# A nanobody against a Haladaptatus DUF7344 protein

A tryptophan on one of the target's helices marks this site, with acidic residues and a tyrosine-bearing loop nearby. The target is a DUF7344 domain-containing protein from Haladaptatus, possibly just one domain of it.

Target sequence: MARDTEDTLYDILLDPSLDDDVYRALASRRRRYAVYALMEWDRVSMDELADVLTGWLYASEYRMATPDDRNRLITELRHEHVHMLRKAGLAGYDSSGDGLVLPELAYPVARLLRWARRNEYPN

Starting nanobody: QVQLQESGGGLVQAGGSLRLSCAASGRTKRLLLMGWFRQAPGKEREFVATIDRILDTIYYTDSVKGRFTISRDNAKNTVYLQMNSLKPDDTAVYYCAAAYSAYGGVRFPSGYAYWGQGTQVTVSS

Structure prediction before any mutation:
């Protein structure tokens, strides 16, 4: 048992194969959650992703999310988040163009994502 | 499309413990939330706890924090509610609930599409 959590994190973050696009994409909680959903299910439609993200974002609220809340998120997904995830190699379009799939991830990227998922701060 | 079966309810003295189980069957692959609600006589159905599948994020109502623990088995089709330090106010029918999404909110009954039959928990003084 040679290393503590801090040493392990440094090993992950210093991998030279992690590029700026990966770090930029993962700087948003919404984009991280989207990737985690892809890691769990391999593919999700845009509607499925909007539903799970809307719920997650409003999970601590003592109100239900509204259709407007969901529509804002879909707009953000289509116009910003999906582009950034694709540029980083963290998502791809499925054959229909309607949903997202998890691409094959390089090992250092997969390590980072597994660590991030385990350590994601709860709401 | 999803069937939920609760077990583990019963009668217990105040200060005691019970463990509820809920097994899901059917189209469970995309279930996002599994959790527990309860309903005491003459009251509305109340949120108790839920766990999400993507991050295993756990949500509790305030009155059970520190006493109840929700967990999920590795196969992700069964959830448990370990109830310790039980009080008479915990007496209720406990319902398992599940949802494919959290769109309706994690703390509201209307956000859950699937429900078990309920299991009675009675805590005597």
């Amino acid at each position: 048992m040679a290393r503590d959590t801090e040493d392990t994190l440094y090993d992950i973050l210093l991998d030279p194969s992690l590029d700026d696009d990966v770090y930029r994409a993962l700087a948003s909680r919404r984009r991280r959650y989207a990737v985690y959903a892809l890691m769990e299910w391999d593919r999700v439609s845009m509607d499925e992703l909007a539903d799970v993200l809307t719920g997650w974002l409003y999970a601590s609220e003592y109100r239900m999310a509204t259709p407007d809340d969901r529509n804002r998120l879909i707009t953000e997904l289509r116009h910003e988040h999906v582009h950034m995830l694709r540029k980083a190699g963290l998502a791809g379009y499925d054959s229909s163009g309607d949903g997202l799939v998890l691409p094959e991830l390089a090992y250092p990227v997969a390590r980072l994502l597994r660590w991030a998922r385990r350590n994601e701060y709860p709401n | 499309q999803v069937q939920l079966q609760e077990s583990g309810g019963g009668l217990v003295q105040a200060g005691g413990s019970l463990r509820l189980s809920c097994a899901a069957s059917g189209r469970t692959k995309r279930l996002l939330l599994m959790g527990w609600f309860r309903q005491a006589p003459g009251k509305e159905r109340e949120f108790v706890a839920t766990i999400d599948r993507i991050l295993d994020t756990i949500y509790y109502t305030d009155s059970v924090k520190g006493r109840f623990t929700i967990s999920r088995d590795n196969a992700k089709n069964t959830v448990y509610l370990q109830m310790n330090s039980l009080k008479p106010d915990d007496t209720a029918v406990y319902y398992c609930a599940a949802a494919y999404s959290a769109y309706g909110g994690v703390r509201f009954p209307s956000g859950y599409a699937y429900w078990g039959q309920g299991t009675q928990v009675t805590v005597s003084s």

All structures and binding changes here come from a computer model that judges predicted interfaces, and none is measured. Numbering runs sequentially along each chain, not by an antibody scheme. Each round mutates the incumbent, the best nanobody so far, and is compared with it.

## Along the target's helices

Q: What does R30Y, in CDR1, do?

A: Predicted affinity decreases sharply. The binder's R30 lies against target W41, hydrogen-bonds to the R43 backbone and forms a salt bridge with E48. With tyrosine, the model cannot place the nanobody reliably, plausibly because a neutral ring cannot replace that charge pairing.

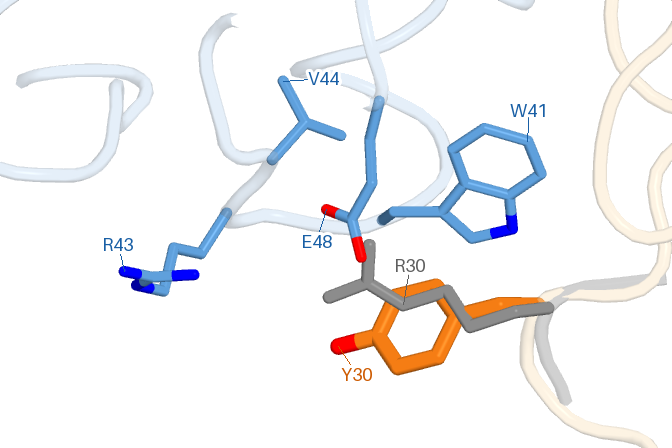
R30Y beside target W41, R43, V44 and E48, with the old side chain gray, the new one orange and the target blue. Throughout, dashed lines are the polar contacts of just the one model drawn; the text goes by what most predictions agree on, which may be fewer bonds.

Q: How does S101L, in CDR3, fare?

A: It is predicted to diminish binding. Both side chains touch target D51, but the binder's D52 loses its hydrogen bond to target Y33. A bulky, oily leucine may suit the acidic neighbor less well than a small, polar serine.

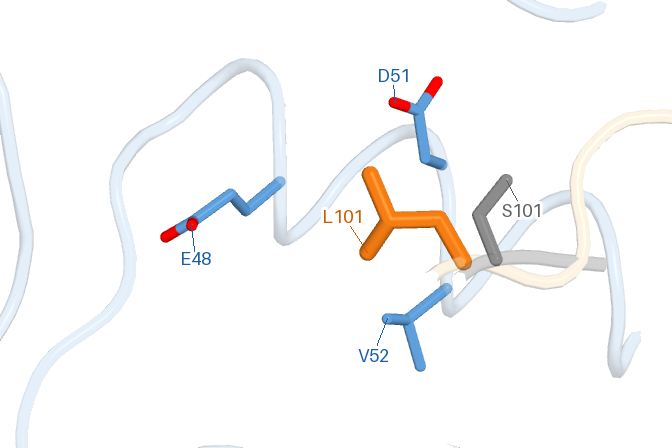
S101L with target E48, D51 and V52.

Q: What happens when R30I in CDR1 joins F108I in CDR3?

A: Predicted affinity decreases steeply. No dependable arrangement emerges to replace the binder's R30 contacts or those of F108 with target Y62, R63 and M64. Losing arginine is a likely cause, given R30Y, but this round cannot separate the mutations.

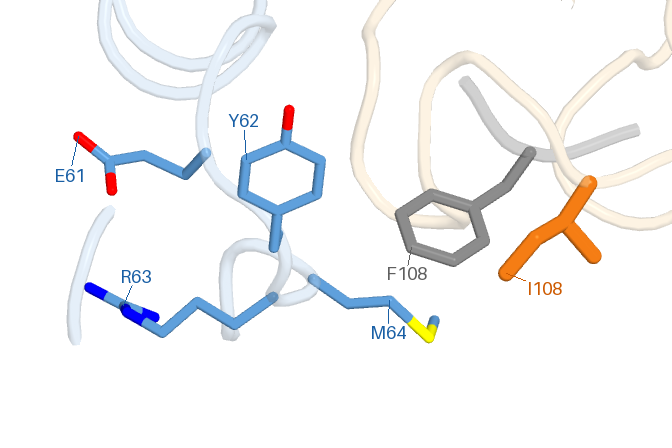
F108I with target E61, Y62, R63 and M64.

Q: What about L31I in CDR1 with Y103A in CDR3?

A: The pair is predicted to boost binding and becomes the incumbent. Binder position 31 only grazes target W41 either way. The binder's Y103 rests against target D51, T54 and R70, whereas A103 makes a backbone-to-backbone hydrogen bond with target A65.

The binder's R107 also gains a hydrogen bond to target Y62, while its D52 and I54 lose contact with target Y33. Removing the ring may let CDR3 settle differently, though neither mutation is tested alone.

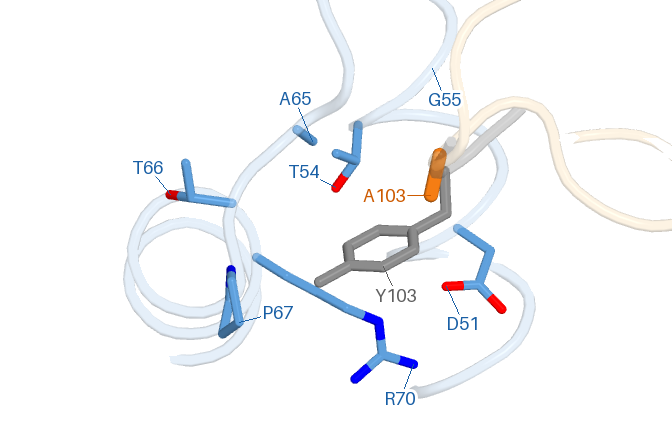
Y103A with target D51, T54, G55, A65, T66, P67 and R70.

## Around target W41 and the neighboring loop

Q: What follows from K29H, in CDR1?

A: Predicted affinity is essentially unchanged, and the incumbent stays. Lysine and histidine both lean on target W41 and hydrogen-bond to it through their backbone, an interaction that needs no particular side chain.

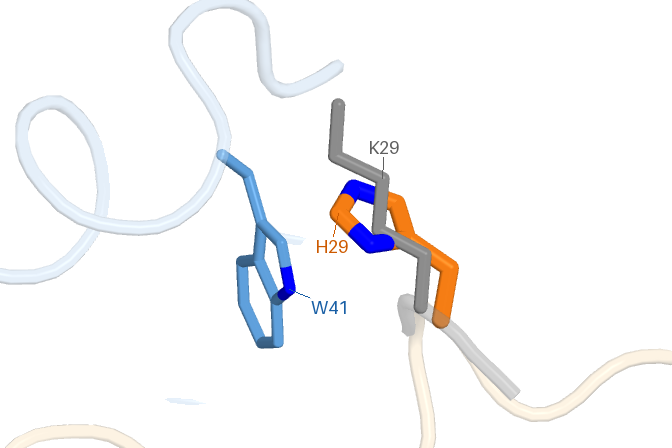
K29H with target W41.

Q: How does I54Y, in CDR2, compare?

A: It is predicted to diminish binding greatly. The binder's I54 nestles among target Y36, A37 and W41, with its backbone hydrogen-bonded to R117. The tyrosine variant has no trustworthy placement, suggesting that this hydrophobic spot lacks room for a longer side chain.

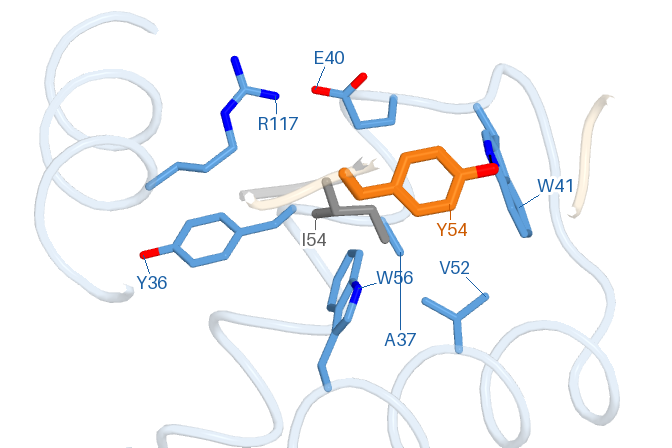
I54Y with target Y36, A37, E40, W41, V52, W56 and R117.

Q: What is the effect of G105P, in CDR3?

A: Predicted affinity decreases. Glycine only brushes target R63 and M64, while proline presses against the stretch from E61 to M64. The binder's A102 and V106 gain backbone hydrogen bonds to target G55 and A59, respectively, but A102 loses its packing with G55 and R107 its hydrogen bond to target Y62. Proline's rigidity may strain the loop enough to outweigh the added contact.

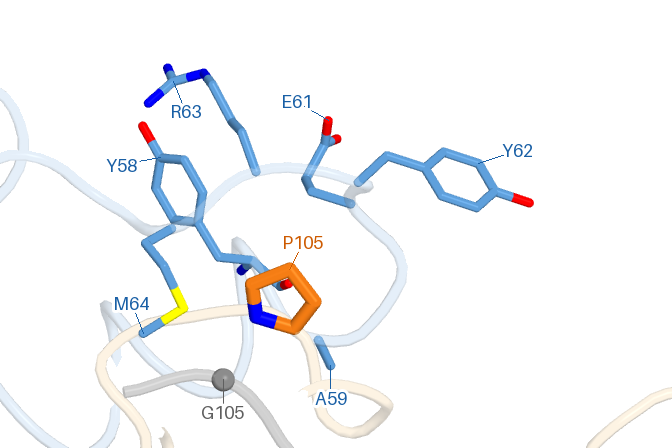
G105P with target Y58, A59, E61, Y62, R63 and M64.

Q: Where does I31Y, in CDR1, lead?

A: To a large decrease in predicted affinity. Either residue only skims target W41, so the effect looks indirect. The binder's R53 leaves W41, and its framework K76 loses both a salt bridge with target E40 and an unfavorable closeness to target R117. The ring may be displacing neighboring loops.

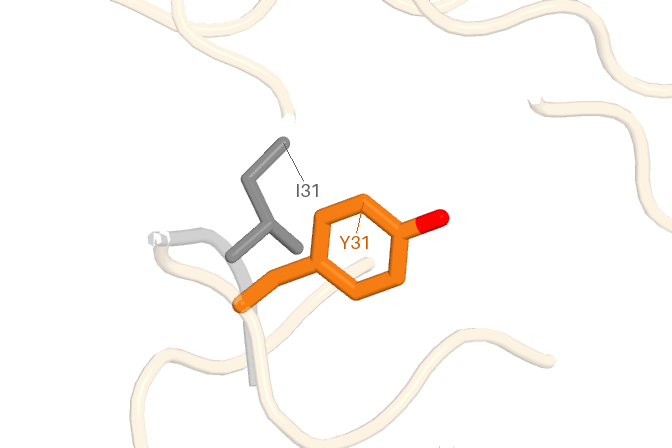
I31Y, with no target residue close enough to be drawn.

Q: What does F108E, in CDR3, change?

A: Predicted binding holds about steady, so the incumbent remains. Phenylalanine lies across target Y62, R63 and M64, while glutamate scarcely reaches M64. The binder's R107 gains a hydrogen bond to the backbone of target A59, which may compensate. The ring appears dispensable here.

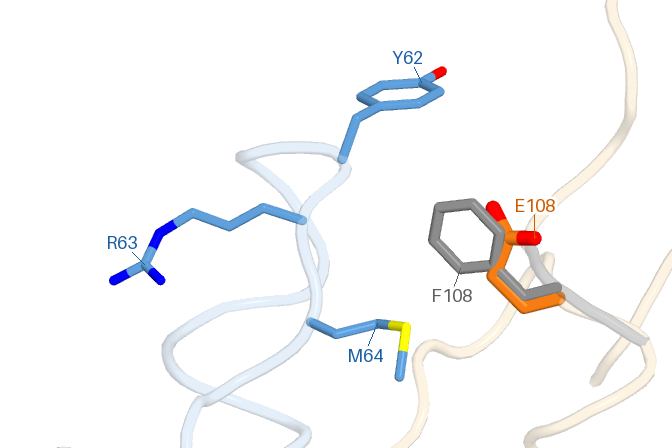
F108E with target Y62, R63 and M64.

Q: How do R53F in CDR2 and R107F in CDR3 do together?

A: They are predicted to diminish binding substantially. The binder's R53 touches target W41 and forms a salt bridge with E40, whereas F53 just grazes E40. Binder F107 sits against target A59 and Y62 without arginine's hydrogen bond to Y62.

The binder's D52 gains contact with target W56, and its L55 loses target E120. The missing polar bonds could explain the drop, but the blame cannot be divided.

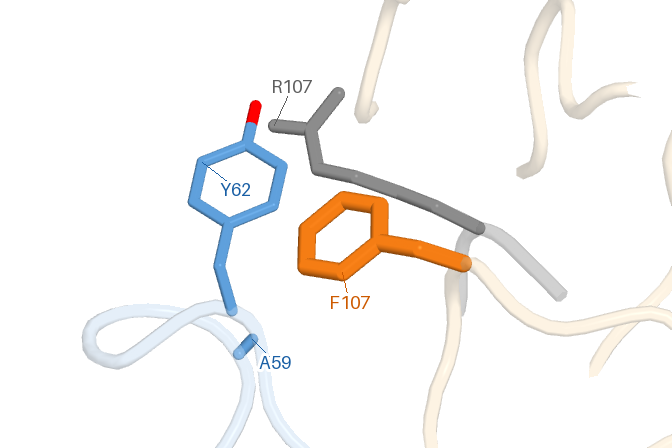
R107F with target A59 and Y62.

## The face bearing target E48, G55 and W56

Q: What comes of Y100R, in CDR3?

A: Predicted affinity increases, and this variant takes over as incumbent. Neither residue makes a consistent target contact, so contacts do not explain the gain. Added positive charge may suit this acidic surface.

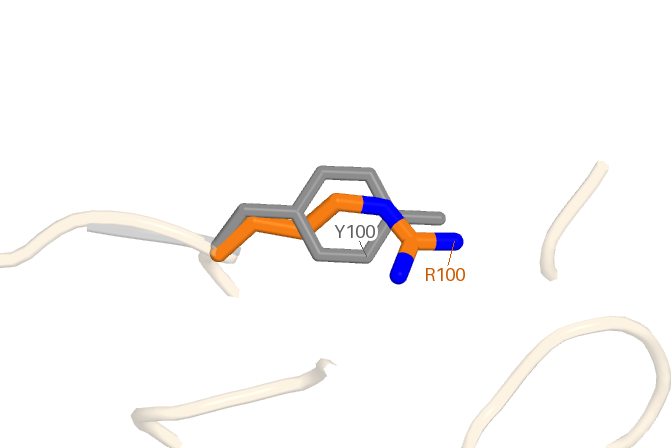
Y100R, with no target residue near enough to be drawn.

Q: What results from K29V in CDR1 plus I54R in CDR2?

A: Predicted affinity decreases heavily. In the incumbent, K29 holds target W41, and I54 meets target Y36, A37, E40, W41, W56 and R117. The model finds no convincing fit for the variant. A long, charged arginine in isoleucine's place would echo the trouble with I54Y, although K29V may contribute.

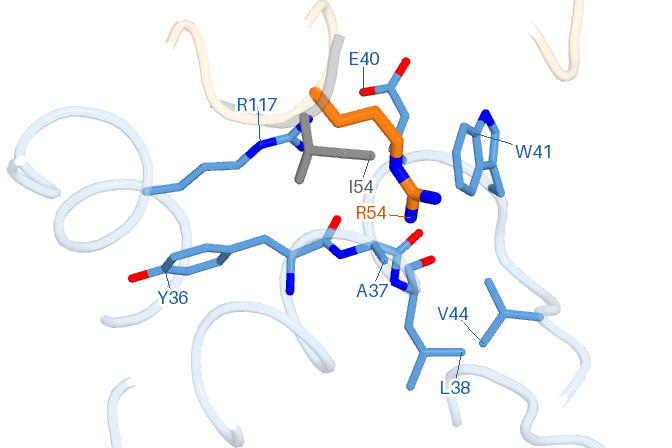
I54R, laid onto the earlier design's pose, with target Y36, A37, L38, E40, W41, V44 and R117.

Q: And R30S with I31V, both in CDR1?

A: A large decrease in affinity is predicted. The binder's S30 hardly reaches target W41 and loses arginine's bonds to R43 and E48. Binder V31 stays as peripheral as isoleucine. Arginine's loss is the likelier cause, consistent with its other replacements, though it is not isolated here.

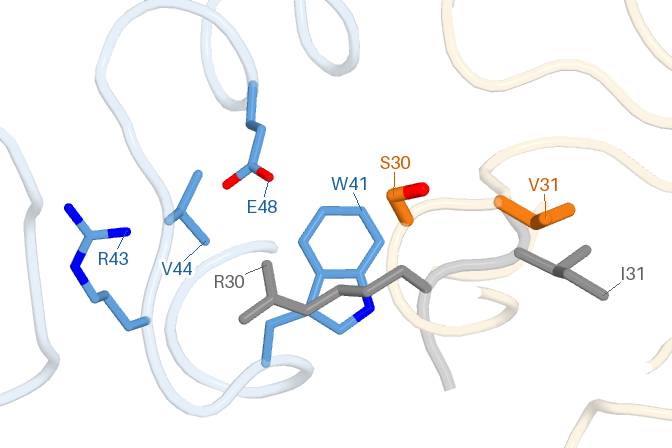
R30S and I31V with target W41, R43, V44 and E48.

Q: What does A102S, in CDR3, bring?

A: It is predicted to boost binding and is carried forward. Serine keeps alanine's contact with target G55 and adds a hydrogen bond to its backbone. The binder's R100 now forms a salt bridge with target E48, while its R53 stops resting against target E40. A small hydroxyl seems well suited to glycine's accessible backbone.

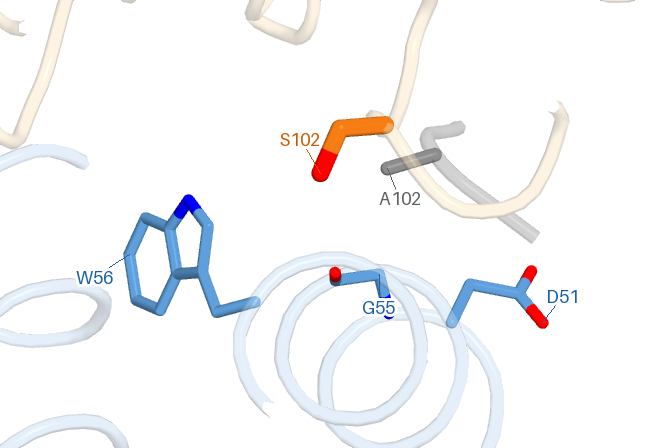
A102S with target D51, G55 and W56.

Q: How does D52Y, in CDR2, turn out?

A: Predicted affinity decreases sharply. The binder's D52 hydrogen-bonds to target W56, and with tyrosine the nanobody's position becomes uncertain. The ring probably crowds a spot suited to a short hydrogen-bond acceptor.

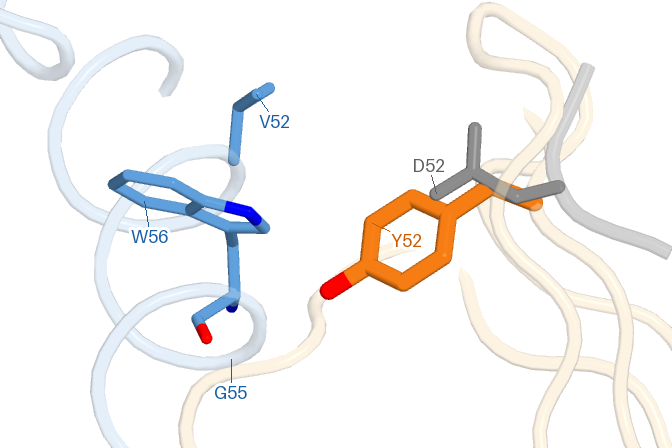
D52Y with target V52, G55 and W56.

## What this target wants

The best design carries L31I, Y100R, A102S and Y103A. Its modelled interface is confident, and its predicted affinity is far above that of the start.

Final nanobody: QVQLQESGGGLVQAGGSLRLSCAASGRTKRILLMGWFRQAPGKEREFVATIDRILDTIYYTDSVKGRFTISRDNAKNTVYLQMNSLKPDDTAVYYCAAARSSAGGVRFPSGYAYWGQGTQVTVSS

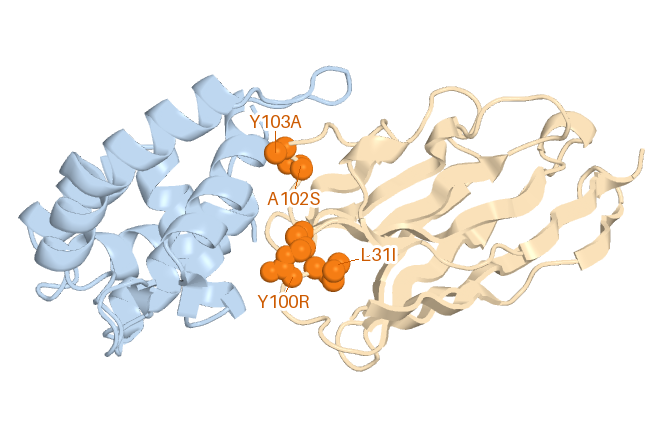
The final complex, with the target pale blue, the binder pale orange and side chains that differ from the start as orange spheres.

The predictions favor arginine at binder position 30, spanning target W41, R43 and E48. In CDR2 they favor a compact hydrophobe at 54, among target Y36, W41 and W56, and a short acceptor at 52 for target W56.

In CDR3 they favor arginine at 100, near target E48, and serines at 101 and 102, against target D51 and G55. Alanine at 103 is favored, though tested only alongside L31I. Binder position 29 tolerates histidine, and 108 tolerates glutamate.

The predictions argue against tyrosine at binder positions 30, 31, 52 and 54, leucine at 101, proline at 105, and replacing R53 and R107 together with phenylalanine.